# Editing a minibinder against anaerobic dimethyl sulfoxide reductase chain B

Target, bacterial anaerobic dimethyl sulfoxide reductase chain B: MVTTTRPLTLEDFEGDDPVSSSSGGLLTRLLDEQKTLTAVEEFSINHDQESAPSQSRYYSKLMPVSVPGEGEQYAFEVELDRCSGCKACVTACHSLNGLDESETWRDVGLLIGGTESNPVMQHVTTACHHCVEPGCLTACPVNAYEKDPQTGIVRHLDDQCFGCQYCTLACPYNVPKYHSKKGIVRKCDMCSSRLDVGEAPACVQACPHEAISIKVVNSRR

Starting binder: RLRLIFGGDEPELIIDPDDDDDEDDLSPRARAFVDAFRNGDYTFEPLREIFRVMRRHLRVRIR

The predicted pose of the binder on its target:
């Protein structure tokens, strides 16, 4: 009598009990199940990089695939269609970096223009541009700035600064800010310490619309 | 789609056409954004002057 083992069990459609499979067959089925599973189960396999409630995997699409090569650097990109002006990026930057009440590194403005038939009302989030030729670096009398040769990130060296504020005059975007209690200037550093451990900048993580990303661009274009 | 890149001394407005990027030049919406960036009014309170500097350096690129 060629019958399935149990005519009335609910699990007999695939009928292959694990006891009937060799170790090779079981492994093959596990691999096939993994292949048929979607991003959710690949997410489970890779979740060890998310041991804390970090959401770095949600931001990986907003981060570049590789570090910049020769003649390249990191840059902020804003997808304007996604920016709602909510200022979550401003608050996150302020909180993470311990900004004083007089400091703002990332800010949001409103662009108004166009015509009655094609009006423009566009929020724009902005921070340090990490310039190819940074005026802040050039103006500093004590060399308290450095541009990372690989990433292009312009970083302020707080221990070199004595608070002259020439850099605030030299930056056309007024990015460097004086911290009165510390007696030094500070500015956006693209959250480079977070980038070093594979995390996204605070502004990138905080945007509920994923409007802010990091791209690799040509440093001479 | 409109993207703004801050990577360098000059911000760059990048216009990504949808399916038909071989239309003429800029779409009416994209042209309005370019004109607003160059000639529009900004309410970057309190940083309105900074945005005026930004508009002087704006580059536009059609991808």
């Amino acid at each position: 009598m060629v019958t399935t083992t149990r005519p009335l069990t609910l699990e007999d459609f695939e009928g292959d009990d694990p006891v009937s499979s060799s170790s090779g067959g079981l492994l093959t089925r596990l691999l096939d199940e993994q292949k048929t599973l979607t991003a959710v189960e690949e997410f489970s396999i890779n979740h060890d990089q998310e041991s804390a409630p970090s959401q770095s995997r949600y931001y990986s699409k907003l981060m570049p695939v590789s570090v910049p090569g020769e003649g390249e650097q990191y840059a902020f990109e804003v997808e304007l269609d996604r920016c709602s002006g909510c200022k979550a990026c401003v608050t996150a930057c302020h909180s993470l970096n311990g900004l004083d009440e007089s400091e703002t590194w990332r800010d949001v403005g409103l662009l108004i223009g166009g015509t009655e038939s094609n009006p423009v009302m566009q929020h724009v989030t902005t921070a340090c541009h990490h310039c190819v030729e940074p005026g802040c670096l050039t103006a500093c009398p004590v060399n308290a700035y450095e541009k990372d040769p690989q990433t292009g990130i312009v970083r302020h060296l707080d221990d070199q600064c004595f608070g002259c504020q020439y850099c605030t005059l030299a930056c056309p975007y007024n990015v460097p800010k004086y911290h009165s209690k510390k007696g030094i200037v500070r500015k956006c550093d693209m959250c480079s310490s977070r980038l070093d451990v594979g995390e996204a900048p605070a502004c990138v993580q905080a945007c509920p619309h994923e409007a802010i990303s990091i791209k690799v661009v040509n440093s001479r274009r | 789609r409109l993207r703004l890149i801050f990577g360098g001394d000059e911000p760059e407005l990048i216009i990504d056409p949808d399916d038909d990027d071989d239309e003429d030049d800029l779409s009416p919406r994209a042209r309005a954004f370019v004109d607003a960036f160059r000639n529009g009014d900004y309410t970057f309170e309190p940083l309105r002057e900074i945005f005026r500097v930004m508009r002087r350096h704006l580059r536009v690129r059609i991808r």

All structures and outcomes here were predicted, and none was measured.

## Round 1: L2F + F33L + A36G + F44V

Binder Leu2, Phe33, Ala36 and Phe44 rested on target Leu80, Gln122, Gly113/Val120 and Gly109, respectively. The edits gave a predicted gain and became the parent sequence. Phe2 added packing against target Asp81, and binder Phe37 and Tyr42 reached target Val124. Smaller neighbours may have let these rings settle closer.

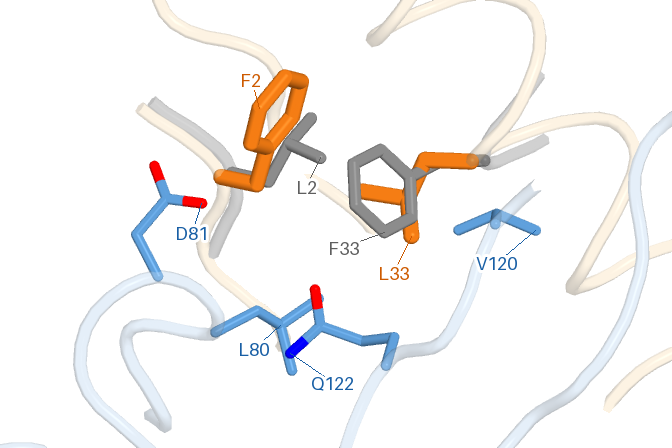
L2F and F33L near target Leu80, Asp81, Val120 and Gln122, with old side chains gray, new ones orange and target residues blue. The close-ups each come from a single predicted structure, whose polar contacts are dashed; only those that persist from model to model count as bonds in the text.

## Round 2: F37L + P46K

Binder Phe37 covered target Leu80, Leu111 and Val124, while Pro46 grazed target Asp107 and Asn174. Predicted binding was far weaker, so the parent stayed. No reliable pose emerged. Leucine may have been too small to span that hydrophobic patch.

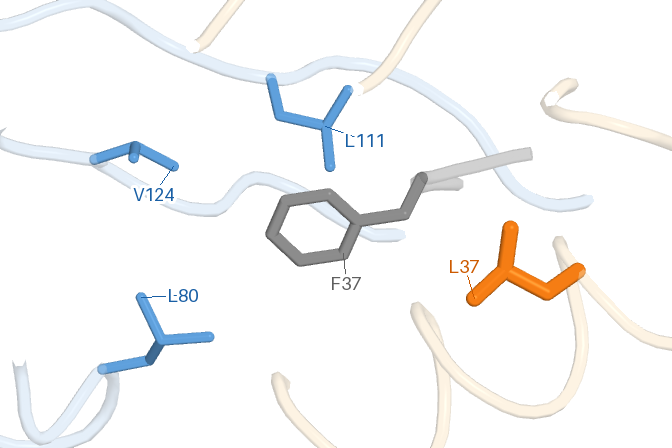
F37L overlaid on the parent's pose, near target Leu80, Leu111 and Val124.

## Round 3: R1Q + G7Q

Binder Arg1 formed a salt bridge with target Glu79, and Gly7 sat loosely near target Val217. Predicted affinity hardly changed, and neither edit was kept. The bridge disappeared, but Gln7 packed on target Val217 and hydrogen-bonded to the Asn218 backbone, possibly compensating.

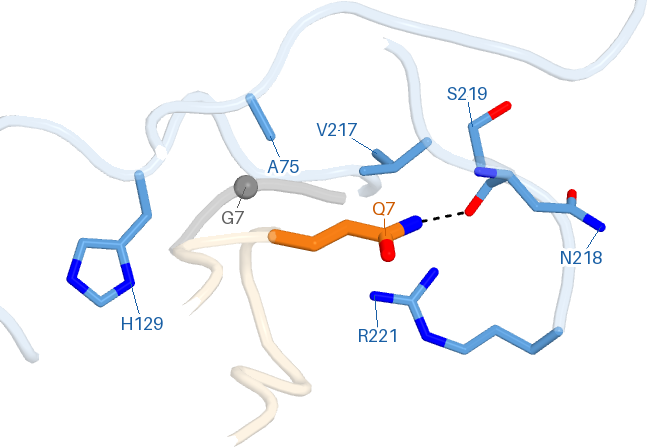
G7Q beside target Val217 and Asn218.

## Round 4: L4F + L47V

Binder Leu4 paired its backbone with target Val78 and packed on Leu80. Binder Leu47 lay across target Asp107 to Gly109 and Thr126. The pair was expected to reduce affinity and was dropped. With the pose uncertain, crowding by Phe4 and lost reach at Val47 were both plausible causes.

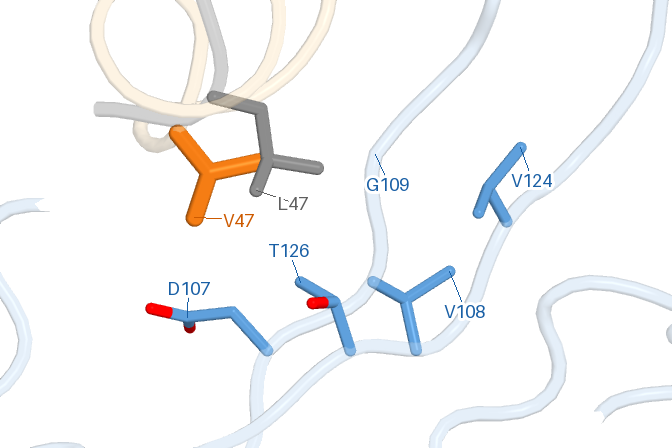
L47V near target Asp107, Val108, Gly109 and Thr126.

## Round 5: F6K + A32L + D41F + R61D

Binder Phe6 packed on target Val78, Thr126 and His129, Ala32 met target Val120, and Asp41 made a backbone hydrogen bond with target Ile112. Binder Arg61 had no stable partner. A large predicted loss ruled the set out. The model could not place the binder confidently, perhaps because Lys6 brought charge into a site suited to nonpolar packing.

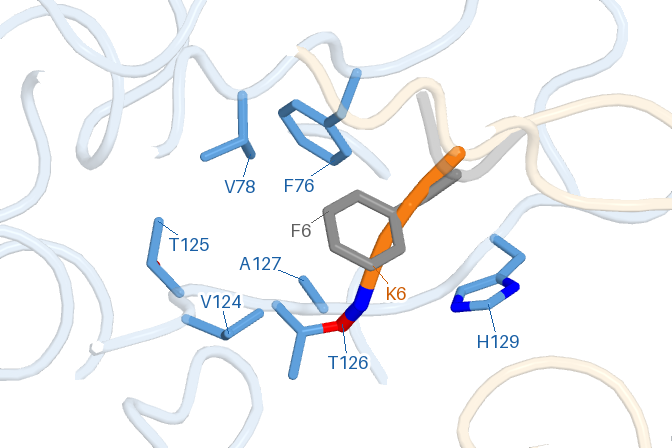
F6K near target Val78, Thr126 and His129.

## Round 6: P11L + L33S + D41F + R61E

Binder Pro11 brushed target His129 and Tyr173, Leu33 lay on target Gln122, and Asp41 bonded to target Ile112. Binder Arg61 lacked a steady contact. This variant was less likely to bind, by the model, and was discarded. It had no dependable pose. Serine may have stripped useful packing from the binder's first helix.

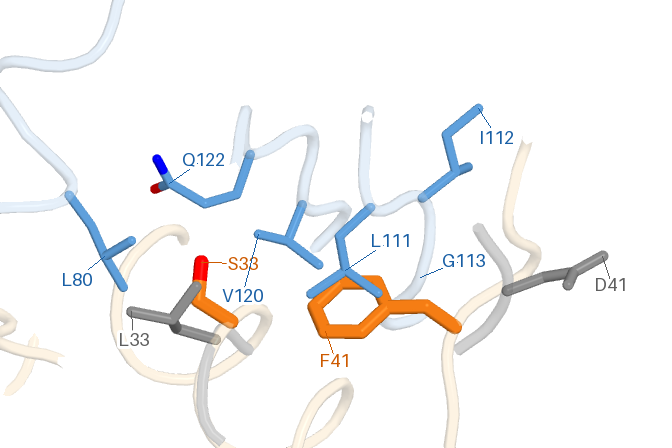
D41F and L33S overlaid on the parent's pose, near target Ile112 and Gln122.

## Round 7: L4N + F37Y + H57D

Binder Leu4 and Phe37 shared target Leu80, while His57 only skimmed target Tyr173. Predicted affinity fell sharply, leaving the parent in place. The binding mode was unresolved. A new amide and hydroxyl probably fitted poorly around that leucine, where water would be scarce.

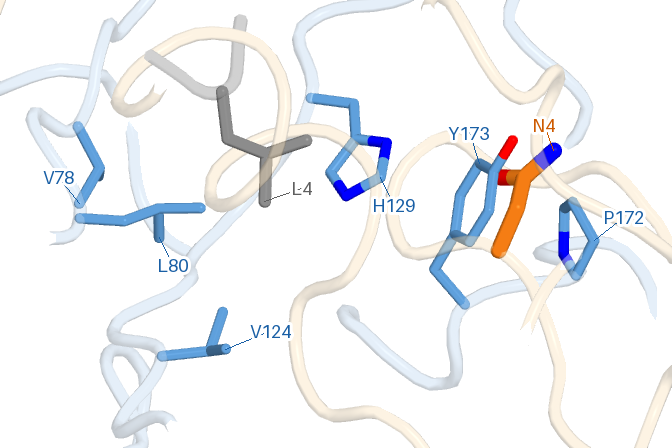
L4N overlaid on the parent's pose, near target Val78 and Leu80.

## Round 8: F2W + E12Q + D41H

Binder Phe2 packed on target Leu80 and Asp81, Glu12 had no regular partner, and Asp41 bonded to target Ile112. The result was a predicted loss, and the parent stood. Trp2 added hydrogen bonds to target Asp81, but His41 lost its backbone bond and binder Phe37 left target Leu80 and Val124. The bulkier indole may have disturbed that packing.

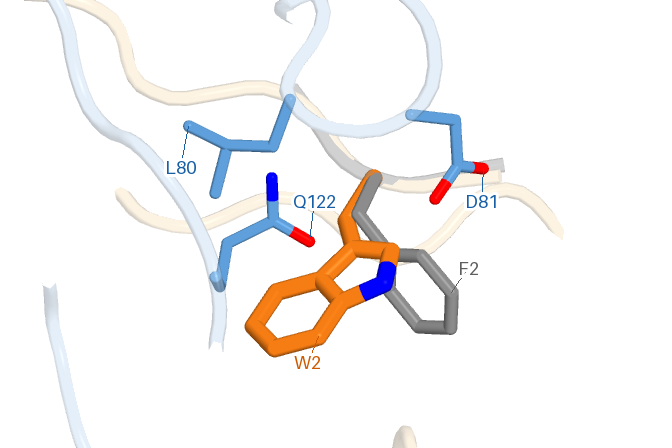
F2W beside target Leu80 and Asp81.

## Round 9: R3G + G7P + E12Q + G40Q

Binder Arg3 formed a salt bridge with target Glu77. Binder Gly7 and Gly40 lightly touched the target near Val217 and Ile112, respectively, and Glu12 held no contact. Predicted binding was weaker, so none was retained. Pro7 packed on target Val217, but the bridge vanished, as did binder Thr43's bonds to target Leu110. Glycine, a poor strand former, may also have loosened the first strand.

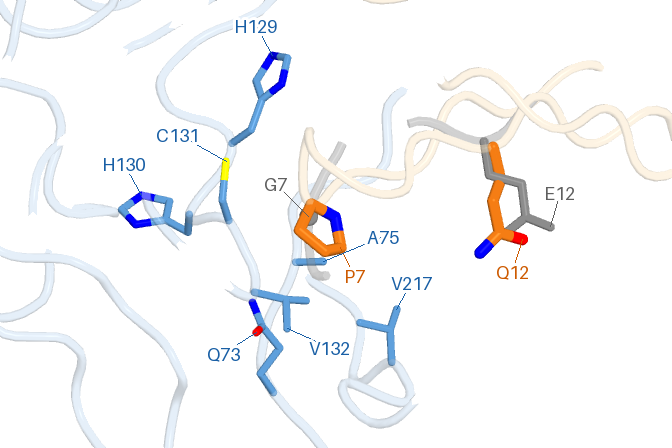
G7P and E12Q with target Ala75, His129 and Val217.

## Round 10: R1M + G8I + V53E + R59W

Binder Arg1 paired with target Glu79, Gly8 skirted the target's His129 to Val132 loop, and Val53 packed on target Pro172 and Tyr173. Binder Arg59 sat near the like-charged target Arg221. The combination was expected to reduce affinity and was rejected. No pose was trustworthy. Ile8 may have crowded the loop, or Glu53 mismatched its nonpolar partners.

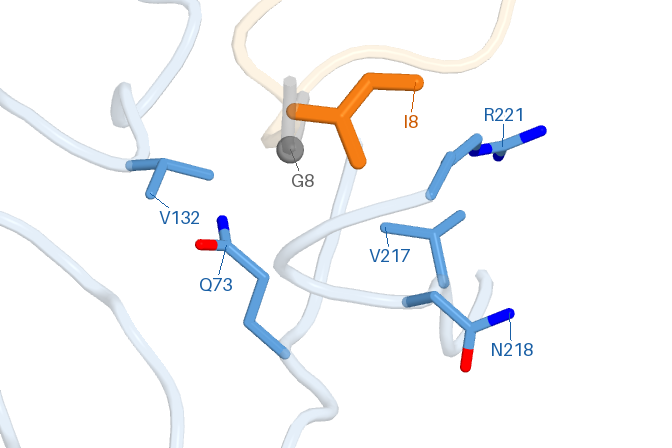
G8I overlaid on the parent's pose, near target Gln73, Val132 and Val217.

## Round 11: F6R + L33I + V44I + V53I

Binder Phe6 lay on target Val78, Thr126 and His129. Binder Leu33, Val44 and Val53 met target Gln122, Gly109 and Pro172/Tyr173, respectively. By the model, binding became much less likely, and the parent remained. The pose was again uncertain. As the other edits were conservative, charge at position 6 was the likeliest cause, echoing round 5.

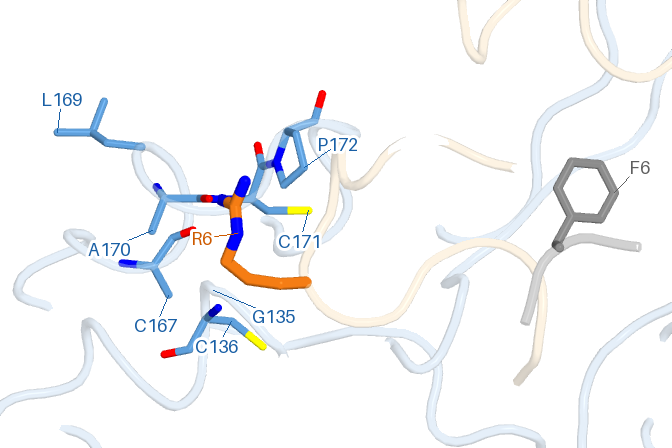
F6R overlaid on the parent's pose, with target Cys136, Cys171 and Pro172.

## Round 12: L4D + P11R

Binder Leu4 sat against target Val78 and Leu80, and Pro11 grazed target His129 and Tyr173. Predicted binding weakened greatly, and both edits were abandoned. No convincing complex formed. Burying aspartate in leucine's place was probably costly, consistent with the asparagine in round 7.

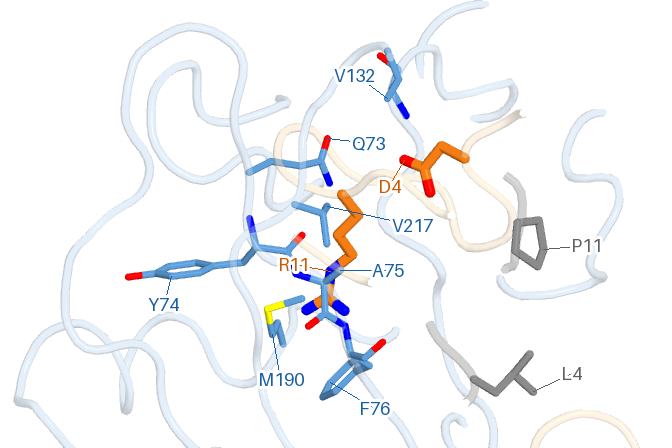
L4D and P11R overlaid on the parent's pose, with target Ala75, Phe76 and Val132.

## Round 13: F6I + L47I

Binder Phe6 packed on target Val78, Thr126 and His129, and Leu47 on target Asp107 to Gly109 and Thr126. The pair was expected to enhance affinity and became the parent sequence. Ile6 gave up target Val78 and Ile47 gave up Thr126, but binder Gly8 and Asp9 gained backbone bonds to target His129 and Ser219. Binder Pro11 also settled on that histidine. Isoleucine, nonpolar and strand-friendly, may have let the loop after position 6 approach more closely.

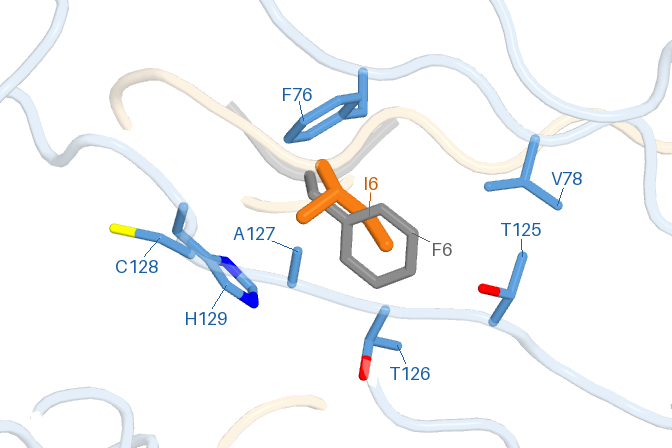
F6I among target Phe76, Val78, Thr126 and His129.

## Round 14: P11S + R29S

Binder Pro11 now packed on target His129, and Arg29 hydrogen-bonded to target Gln122. The predicted loss was large, so the parent was kept. The model found no firm placement. Serine presumably supplied neither proline's rigidity nor arginine's reach.

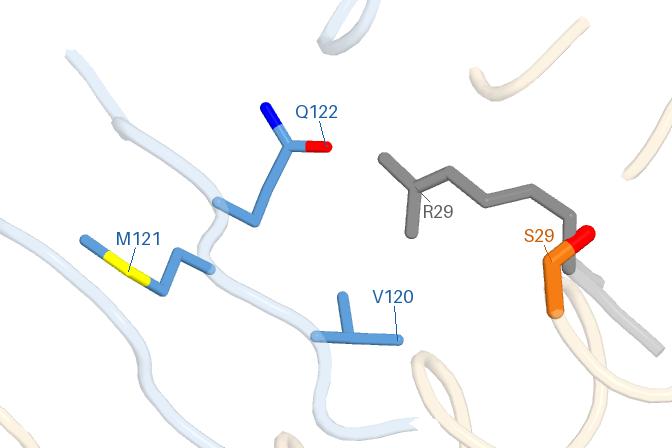
R29S near target Val120, Met121 and Gln122.

## Round 15: F2L + G7Y

Binder Phe2 lay on target Leu80 and Asp81, while Gly7 barely met target Gln73, Ala75 and His129. Predicted binding was much weaker, and the edits were dropped. Tyr7 made broad contacts, including target Val217 to Ser219, but the pose shifted. Binder Asp9 lost target Ser219 and Arg220, and Pro11 lost target His129. The large ring probably displaced the loop.

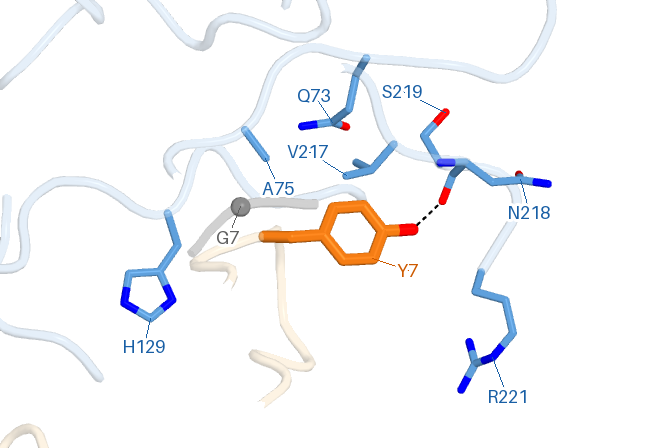
G7Y among target Gln73, Ala75, Val217 and Ser219.

## Round 16: P46L + M54I

Binder Pro46 had no consistent partner, and Met54 brushed target Thr126, His129 and Tyr173. The variant was less likely to bind, by the model, and was set aside. Leu46 reached target Asn174, but binder Asp9 and Pro11 lost the same contacts as in round 15. Those distant losses may have mattered, though their cause was unclear.

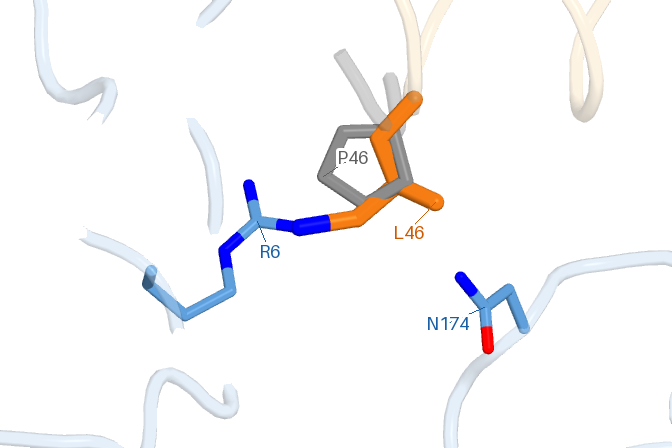
P46L with target Arg6 and Asn174.

## Round 17: I6F + Y42F + T43V + V53R

Binder Ile6 packed on target Thr126 and His129, Tyr42 on target Leu111, and Val53 on target Pro172 and Tyr173. Binder Thr43 paired with the backbone of target Leu110. A predicted loss left the parent unchanged. Phe6 regained target Val78, Val43 switched its pairing to target Ile112, and Arg53 bonded to the target Pro172 backbone. However, binder Gly8 and Asp9 lost their backbone bonds, supporting the idea that isoleucine helped seat this loop.

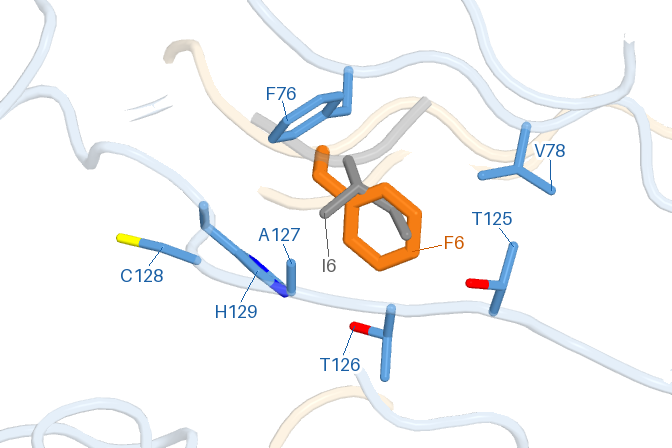
I6F among target Phe76, Val78, Thr126 and His129.

## Round 18: G36A + D41N + E49R

Binder Gly36 grazed target Leu111 and Val120, Asp41 bonded to target Ile112, and Glu49 had no steady partner. The predicted gain was large, and all three edits were kept. Arg49 packed on target Asn174, and binder Leu33 reached target Val120. Asn41 lost its backbone bond, which was evidently dispensable. Ala36 held no contact but may have steadied its helix, and removing two acidic side chains may have eased repulsion near target Asp107. No edit was tested alone.

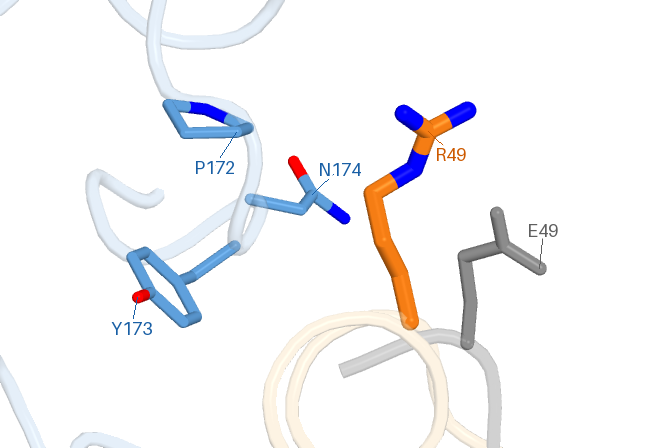
E49R beside target Pro172, Tyr173 and Asn174.

## The resulting design and what the target wants

Round 18 gave the best design, with predicted binding far stronger than the starting binder's and a confidently modelled interface.

Final binder: RFRLIIGGDEPELIIDPDDDDDEDDLSPRARALVDAFRNGNYTVEPIRRIFRVMRRHLRVRIR

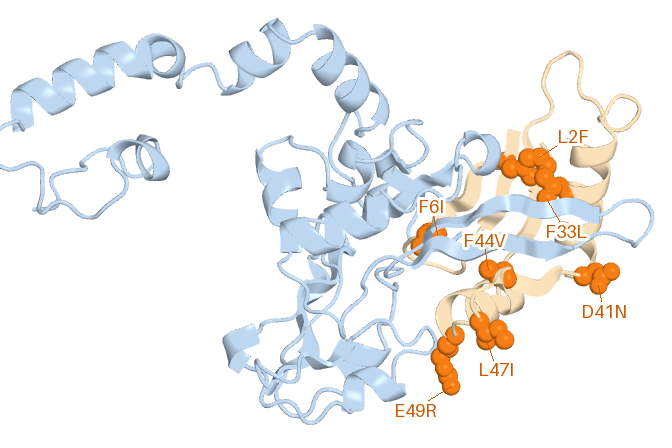
The final complex, with the target pale blue, the binder pale orange and side chains that differ from the start as orange spheres.

The predictions favor a binder that pairs backbones with two target strands: positions 2, 4 and 6 with target Leu80, Val78 and Phe76, and positions 43 and 45 with target Ile112 and Leu110. Nonpolar side chains support this frame, namely Phe2, Leu4 and Phe37 around target Leu80, and Ile6 against target Thr126 and His129. Binder Ile50, Phe51 and Val53 cover the target from Val124 to Ala127 and at Pro172 and Tyr173.

They also favor a compact binder loop, with Gly7, Gly8 and Pro11 allowing close approach to target His129 and the target's C-terminus. Charges belong at the edges, where binder Arg1, Arg3 and Arg48 meet target Glu79, Glu77 and Asp107, and binder Arg49 lies by target Asn174.

Since edits always came in groups, the cautions are inferences. The predictions argue against polar or charged residues at binder positions 4 and 6, replacing Phe37 or Pro11, and large rings at position 7. Added local contacts were a poor guide when the loop or hydrophobic patch lost its fit.